The target is an HD-GYP domain-containing protein from Epsilonproteobacteria.

Target sequence: MKDINKEIDIAFEKKFLDDFIVMLKLYKPYLHDKINQTGIISTMIGKALGIEEPQYYLAGYYANVGLMSVGNLISKSGHLTEDEYAVVKRHPVLGSEYLERKGLKLCADYTYFHHEMPDGSGYFKESNYPKEAAYINIADVFQGCVTPKPYRPPLTIREAIKATLDDYRSYIMIDQNEVAEIEKVLRAFYETL

Starting minibinder sequence: SEEEREKDKQRVINFLEDWLAELRAKPGADPEIIRLVEEAIKLLEQGDPSVVEIFVKLRQLLP

Computed backbone of the complex, before any changes:
């Protein structure tokens, strides 16, 4: 009973998300690439590590959807001011609040924490959070590294792996075998570019 | 390609039309959600990028 209702909610959210992503492709291609590629990389990581929780796979796509709620700051050419950046840093909260209203608590937690770092240097200065959010952070950072920016070309694969994974090589919640599997996933995604 | 973009647009319109039919069939459906879905279809047919803002509003209103 409970599992059937959960699957129905997830199916609707996935349909809505899929068509939202297609709509972004038409009108906001920069944001489309951010959301869609982060979700693809997160999914590849989850499959490689044998993650069975359906809300993890949904969270990879929802991680950056909250950016729509901070207006056009993401599409602004040039550098954000400190105040504008503070507004952008709220996107994990905005995405998480939507998911909590839907009763998708795990998805909301993974989305909320996806900018946190092992050493507590992330957006909310939290160091105690689900490692699933770390997998999504890895996907998100790698996507940013290997896609072109207005002010720089994509990083090389070596630079992107270093920038993405070095902070995780000593993280106690993700062992060295998992880091190695994740690196294989990131290199495989890079080959599709 | 322009053909691929038209296919993508029609895919989203078809989803919204199916959803609109479901909303109209359910007793007690929120009239504001119905209005926003109708507006989204219209904006998509017109090629108006403000449809993105309608999806944000729908996401906030859905139970």
């Amino acid at each position: 009973m409970k599992d059937i209702n959960k699957e129905i909610d997830i199916a609707f959210e996935k349909k809505f998300l899929d068509d939202f992503i297609v709509m972004l492709k038409l009108y906001k291609p920069y944001l489309h690439d951010k959301i869609n590629q982060t979700g693809i990389i997160s999914t590849m990581i989850g499959k490689a590590l044998g993650i069975e929780e359906p809300q993890y796979y949904l969270a990879g796509y929802y991680a950056n959807v909250g950016l729509m709620s901070v207006g056009n700051l993401i599409s602004k050419s040039g550098h954000l001011t400190e105040d504008e950046y503070a507004v952008v840093k709220r996107h994990p909260v905005l995405g998480s609040e939507y998911l909590e209203r839907k009763g998708l608590k795990l998805c909301a937690d993974y989305t909320y924490f996806h900018h946190e770092m092992p050493d507590g240097s992330g957006y909310f200065k939290e160091s105690n959070y689900p490692k699933e959010a770390a997998y999504i952070n890895i996907a998100d950072v790698f996507q940013g590294c290997v896609t072109p920016k207005p002010y720089r070309p994509p990083l090389t694969i070596r630079e992107a792996i270093k920038a993405t994974l070095d902070d995780y090589r000593s993280y106690i919640m993700i062992d060295q075998n998992e880091v190695a599997e994740i690196e294989k996933v990131l290199r495989a995604f890079y080959e599709t570019l | 390609s322009e053909e691929e973009r038209e296919k993508d647009k029609q895919r989203v319109i078809n989803f919204l039309e199916d959803w609109l039919a479901e909303l109209r069939a359910k007793p007690g459906a929120d009239p504001e959600i119905i209005r926003l879905v109708e507006e989204a279809i219209k904006l998509l047919e017109q090629g108006d990028p403000s449809v993105v803002e309608i999806f944000v509003k729908l996401r906030q209103l859905l139970p």

Every structure and outcome described here is a computed prediction, and none has been measured.

## Mutant 1: Trp19, Ala25, Pro27

Q: Do phenylalanine in place of the binder's Trp19 and glutamate in place of both Ala25 and Pro27 help or harm binding? The first two sit in helix 1, the third in a loop. Their original contacts are unknown, because the starting design, our first template, cannot be placed reliably on the target.

A: They harm predicted binding. The mutant's placement is also uncertain, so contacts cannot say why.

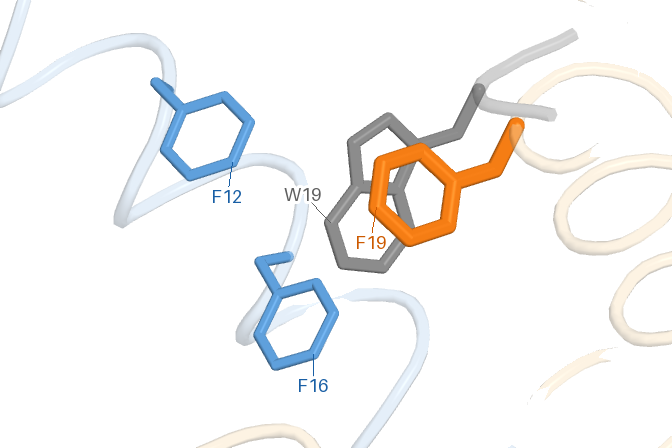
Phenylalanine in place of Trp19 near target Phe12 and Phe16, with the old side chain gray, the new one orange and target residues blue. Dashes in these pictures mark polar contacts in a single prediction; the discussion ignores those that don't recur across predictions.

## Mutant 2: Ala25, Pro27

Q: How would just the two glutamates, in place of Ala25 and Pro27, change the binder's engagement?

A: They leave predicted engagement about unchanged, and neither settles against the target. The comparison points to Phe19 as the costly edit in mutant 1, at least in that background.

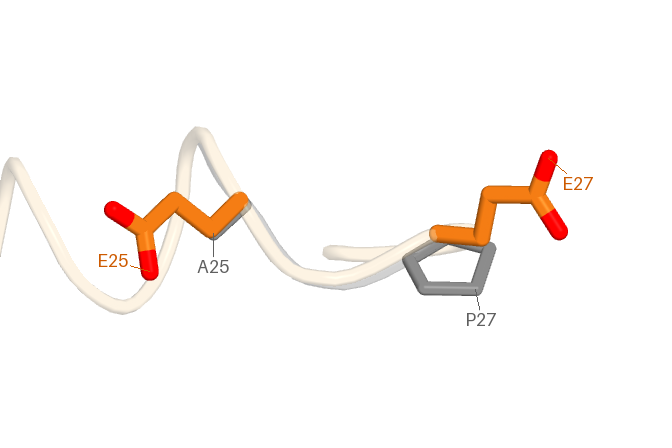
Glutamates in place of Ala25 and Pro27, with no target residue near enough to draw.

## Mutant 3: Arg5, Asp8

Q: With lysine in place of Arg5 and isoleucine in place of Asp8, both in helix 1, is binding tightened or loosened?

A: Seemingly neither, as modelled. One edit keeps a positive charge and the other removes a negative one, but the binder finds no definite position.

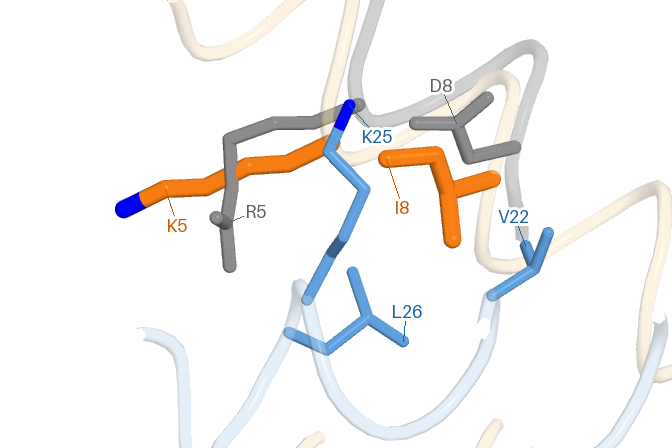
Isoleucine in place of Asp8 and lysine in place of Arg5, near target Val22, Lys25 and Leu26.

## Mutant 4: Arg5, Asp48, Pro49

Q: Would asparagine in place of Arg5, glycine in place of Asp48 and isoleucine in place of Pro49 compromise the binder's hold?

A: Yes, the predicted hold weakens. No reliable contacts emerge, though adding glycine and removing proline might make the turn into helix 3 too flexible.

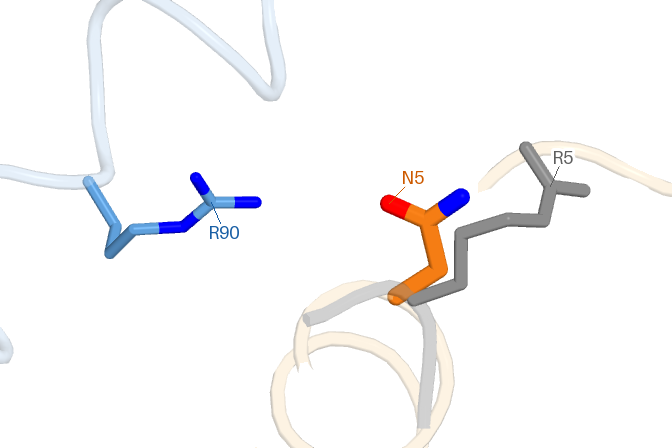
Asparagine in place of Arg5 near target Arg90, with the old binder laid onto the new pose.

## Mutant 5: Glu4, Asp8

Q: Would alanine in place of Glu4 and proline in place of Asp8 leave the design binding any differently from the template?

A: No, essentially no differently in the prediction. Proline usually disturbs a helix, but with the docking unresolved, this says little about what helix 1 tolerates.

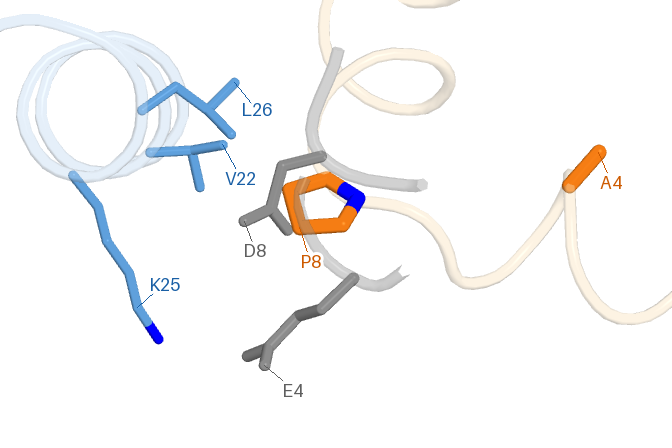
Proline in place of Asp8 and alanine in place of Glu4, with target Val22, Lys25 and Leu26.

## Mutant 6: Arg11, Trp19, Val51

Q: Do glutamine in place of Arg11 and tyrosine in place of Trp19 on helix 1, plus isoleucine in place of Val51 on helix 3, help or harm?

A: They harm modelled binding. A charge disappears and two bulky groups change size, but no trustworthy contacts show which matters.

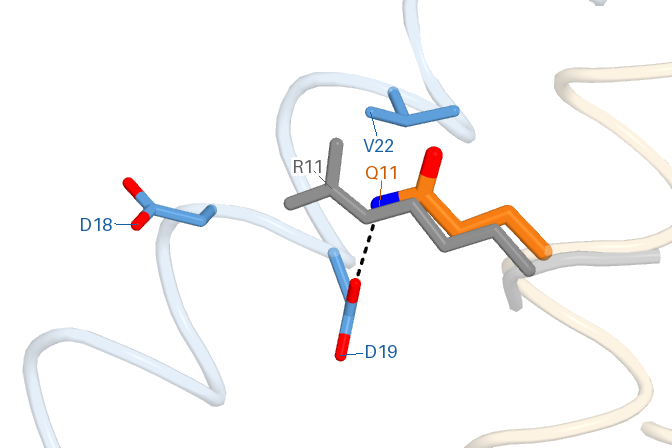
Glutamine in place of Arg11, near target Asp18, Asp19 and Val22.

## Mutant 7: Leu44, Val56

Q: How would lysine in place of Leu44 on helix 2 and isoleucine in place of Val56 on helix 3 change engagement?

A: They are predicted to weaken it. Putting a charge where leucine was may disturb hydrophobic packing, though the complex is too uncertain to confirm that.

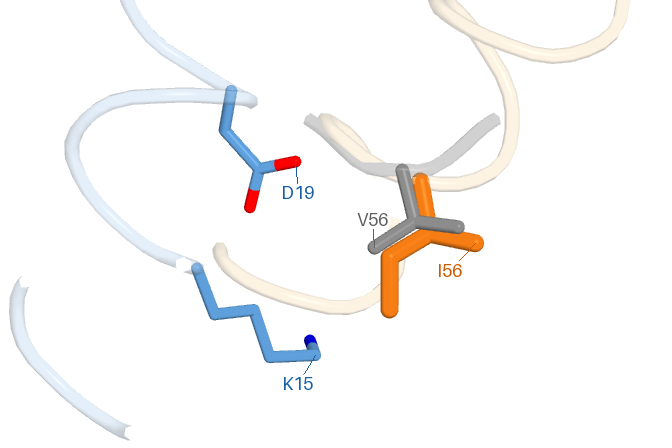
Isoleucine in place of Val56 near target Lys15 and Asp19, with the old binder laid onto the new pose.

## Mutant 8: Arg5, Asp8, Pro63

Q: With lysine in place of Arg5, glutamate in place of Asp8 and arginine in place of the terminal Pro63, is binding tightened or loosened?

A: Neither, going by the prediction. The helix 1 edits conserve charge, and the binder's position stays unsettled even with its more positive tail.

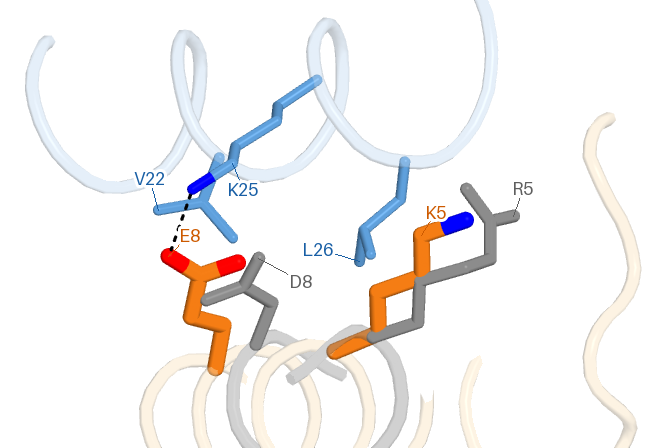
Glutamate in place of Asp8 and lysine in place of Arg5, near target Val22, Lys25 and Leu26.

## Mutant 9: Phe15, Phe55

Q: Would leucine in place of both Phe15 on helix 1 and Phe55 on helix 3 compromise the binder's hold?

A: Yes, a weaker hold is expected. There are no dependable contacts to inspect, but leucine is also hydrophobic, so the size or flat shape of one or both rings may matter.

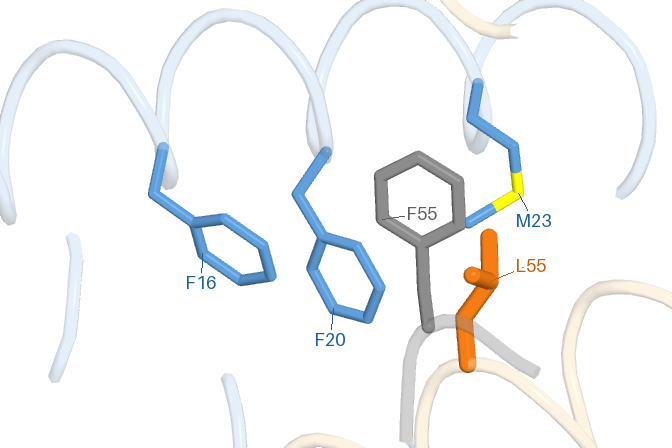
Leucine in place of Phe55, near target Phe16, Phe20 and Met23.

## Mutant 10: Trp19, Pro49

Q: Would methionine in place of Trp19 and leucine in place of Pro49 make the design bind any differently?

A: Yes, more weakly, as computed. Both edits trade a rigid ring for a more flexible chain, but the docking is too doubtful to explain the loss.

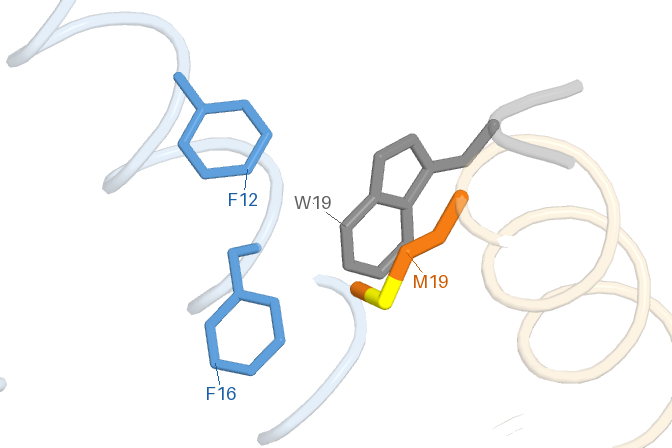
Methionine in place of Trp19, near target Phe12 and Phe16.

## Mutant 11: Arg11, Phe15, Phe55

Q: Do proline in place of Arg11, leucine in place of Phe15 and methionine in place of Phe55 help or harm the binder?

A: They harm its predicted binding, and no clear placement emerges. Proline could kink helix 1, and the two rings lost in mutant 9 are missing again.

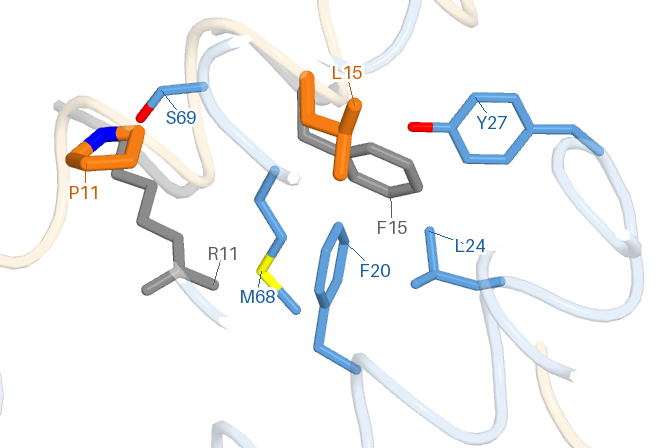
Leucine in place of Phe15 and proline in place of Arg11, with target Phe20, Leu24, Tyr27, Met68 and Ser69 and the old binder laid onto the new pose.

## Mutant 12: Arg5, Phe15

Q: How would glutamine in place of Arg5 and leucine in place of Phe15 change the binder's engagement?

A: They weaken modelled engagement, again without reliable contacts. All three mutants carrying Leu15 fare worse, which suggests that the ring is useful, although that edit never appears alone.

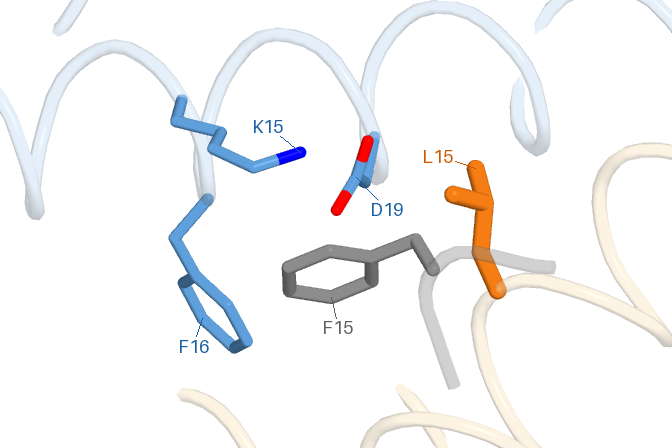
Leucine in place of Phe15, near target Lys15, Phe16 and Asp19.

## Mutant 13: Glu45, Arg59

Q: With lysine in place of Glu45 on helix 2 and methionine in place of Arg59 on helix 3, is binding tightened or loosened? The template is still the starting design, so neither old residue has known contacts.

A: Greatly tightened, by the look of the prediction, and this mutant becomes the template. The binder now takes a well-defined position. Its Met59 nestles against target Phe20, Val65, Leu94 and Tyr98, and makes a backbone hydrogen bond to target Arg101. The new Lys45 has no lasting contact with the target.

A flexible, uncharged methionine plausibly suits this oily patch, where arginine would have to bury a charge near another arginine. That makes Met59 the likelier cause, though the two edits are not tested separately.

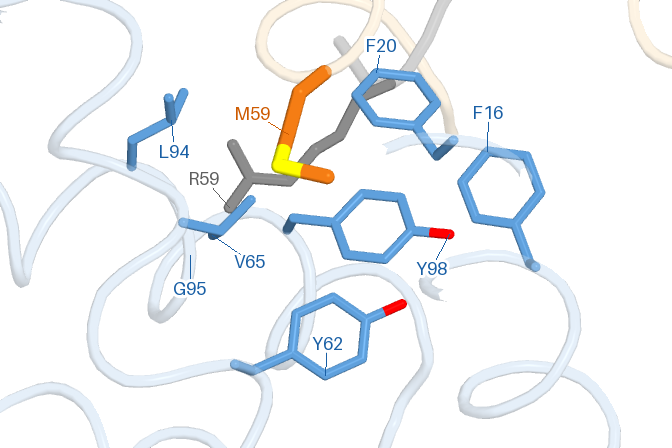
Methionine in place of Arg59, among target Phe16, Phe20, Tyr62, Val65, Leu94, Gly95 and Tyr98.

## Mutant 14: Trp19, Ala25, Ile33, Leu58

Q: Would phenylalanine in place of Trp19, glutamate in place of Ala25, valine in place of Ile33 and methionine in place of Leu58 compromise the hold? In the template, Trp19 rests on target Phe16, and Leu58 on helix 3 meets target Phe20. Binder Ala25 and Ile33, the latter on helix 2, have no consistent target partner.

A: Unlikely; the hold is predicted to tighten, and all four edits join the template. Met58 keeps the contact with target Phe20, while the other three new residues make no persistent contact. Binder Lys9 also leaves target Leu26.

The contacts do not explain the gain, though methionine may fit the target's ring more comfortably. Phe19 looked costly in mutant 1, so its effect either depends on context or is outweighed here.

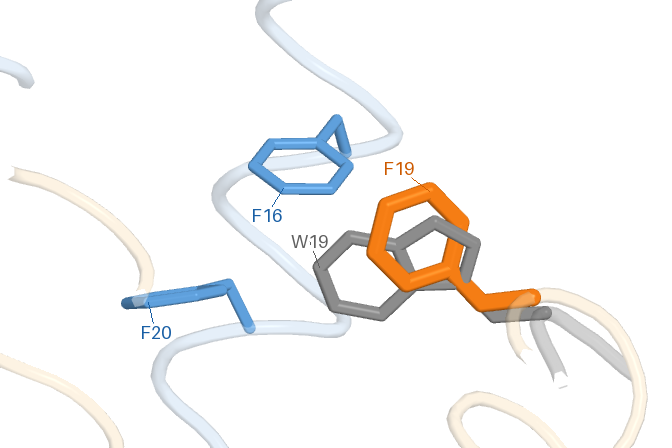
Phenylalanine in place of Trp19, with target Phe16 and Phe20.

## Mutant 15: Asp8, Val12, Phe55

Q: Would tryptophan in place of Asp8, tyrosine in place of Val12 and glutamate in place of Phe55 leave binding any different? The binder's Asp8 lies against target Val22 and Lys25, forming a salt bridge with the lysine. Its Val12 touches target Val22 and Met23, and its Phe55 covers target Phe20 and Met23.

A: Yes, predicted binding is far weaker, and the template stays. The mutant no longer docks convincingly. Any of the edits could be responsible: tryptophan cannot form the salt bridge, tyrosine may crowd a space that fits valine, and glutamate brings a charge to a hydrophobic surface.

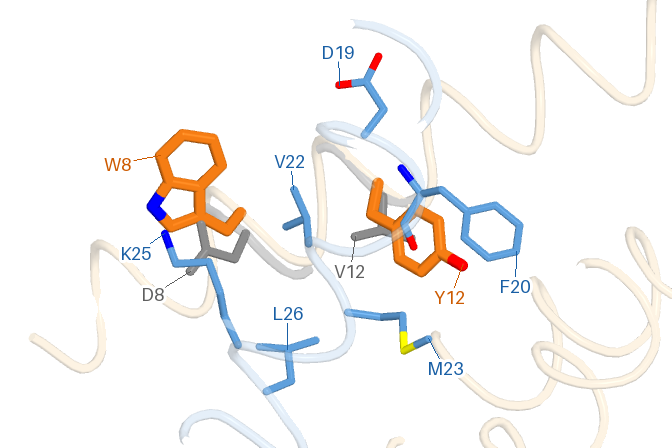
Tryptophan in place of Asp8 and tyrosine in place of Val12, laid onto the earlier design's pose beside target Asp19, Phe20, Val22, Met23, Lys25 and Leu26.

## Mutant 16: Phe55, Leu62

Q: Do tryptophan in place of Phe55 and glutamine in place of Leu62 help or harm? Binder Phe55 sits on target Phe20 and Met23. Leu62, in the binder's tail, touches target Phe16 and Tyr98 and makes a backbone hydrogen bond to target Arg101.

A: They harm predicted binding severely, and neither is kept. Trp55 retains the old partners and adds target Phe16 and Asp19. Gln62 keeps target Tyr98 and Arg101, loses Phe16, and both touches and hydrogen-bonds to Lys102.

Other contacts shift too. Binder Asp8 trades packing against target Lys25 for Leu26, while binder Val51 and Met59 gain target Met23 and Phe16, respectively. Binder Phe15 loses target Phe20, and binder Val56 loses target Ser69. The larger ring may disturb the overall fit, or polar glutamine may suit its aromatic neighbor poorly. New contacts need not mean a better interface.

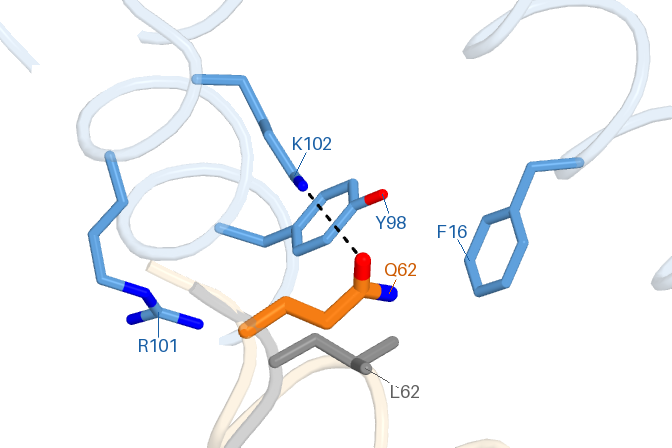
Glutamine in place of Leu62, with target Phe16, Tyr98, Arg101 and Lys102.

## Mutant 17: Arg5, Leu44, Leu62

Q: How would glutamate in place of Arg5, methionine in place of Leu44 and isoleucine in place of Leu62 change engagement? Binder Arg5 leans on target Leu26 and hydrogen-bonds to its backbone, while Leu44 only grazes target Met23, Leu26 and Tyr27. Binder Leu62 meets target Phe16 and Tyr98, with a backbone hydrogen bond to Arg101.

A: They strengthen predicted engagement, and all three are kept. Glu5 loses the hydrogen bond but stays against target Leu26, which binder Asp8 now reaches too. Met44 settles onto target Met23. Ile62 gives up target Phe16 but keeps Tyr98 and the bond to Arg101.

Methionine's longer reach may firm up a marginal contact, and glutamate may be more welcome than arginine in the neighborhood of target Lys25. No single edit can be credited.

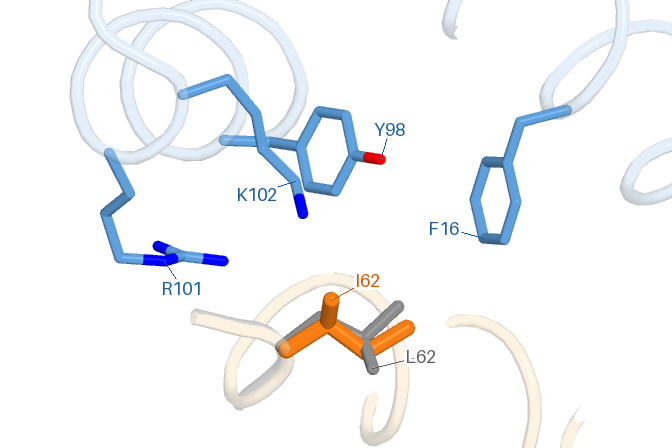
Isoleucine in place of Leu62, with target Phe16, Tyr98, Arg101 and Lys102.

## What this target wants

Mutant 17 is the best design overall, with a confidently modelled interface and far better predicted binding than the start. It combines the edits of mutants 13, 14 and 17.

Final sequence: SEEEEEKDKQRVINFLEDFLAELREKPGADPEVIRLVEEAIKLMKQGDPSVVEIFVKMMQLIP

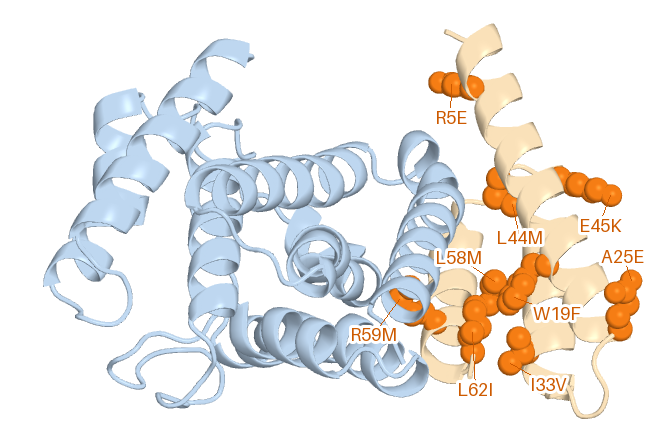
The final complex, with the target pale blue, the binder pale orange and side chains that differ from the start as orange spheres.

The predictions favor a hydrophobic face on the binder's helix 3, with a flexible methionine at position 59 reaching target Phe20, Val65, Leu94 and Tyr98. Binder Phe55 and Met58 also gather around target Phe20. Smaller nonpolar residues extend that face: Pro49, Val51 and Val52 meet target Tyr27, and Val56 meets target Met68 and Ser69. From helix 2, Met44 reaches target Met23.

On helix 1, the favored pattern is an aromatic Phe15 against target Phe16 and Phe20, and a compact Val12 against target Val22 and Met23. Salt bridges lie alongside, from binder Asp8 to target Lys25 and from binder Arg11 to target Asp19. In the tail, the predictions favor a nonpolar residue at position 62 against target Tyr98, supported by backbone hydrogen bonds to target Arg101 and Lys102.

They argue against charge at binder positions 55 and 59, leucine at 15, bulky rings at 8 and 12, and tryptophan at 55 paired with glutamine at 62. Each warning comes from edits made in combination, so the broad lesson is the safest: the predictions favor well-fitting nonpolar side chains over the target's hydrophobic surface, with complementary charges at its edge.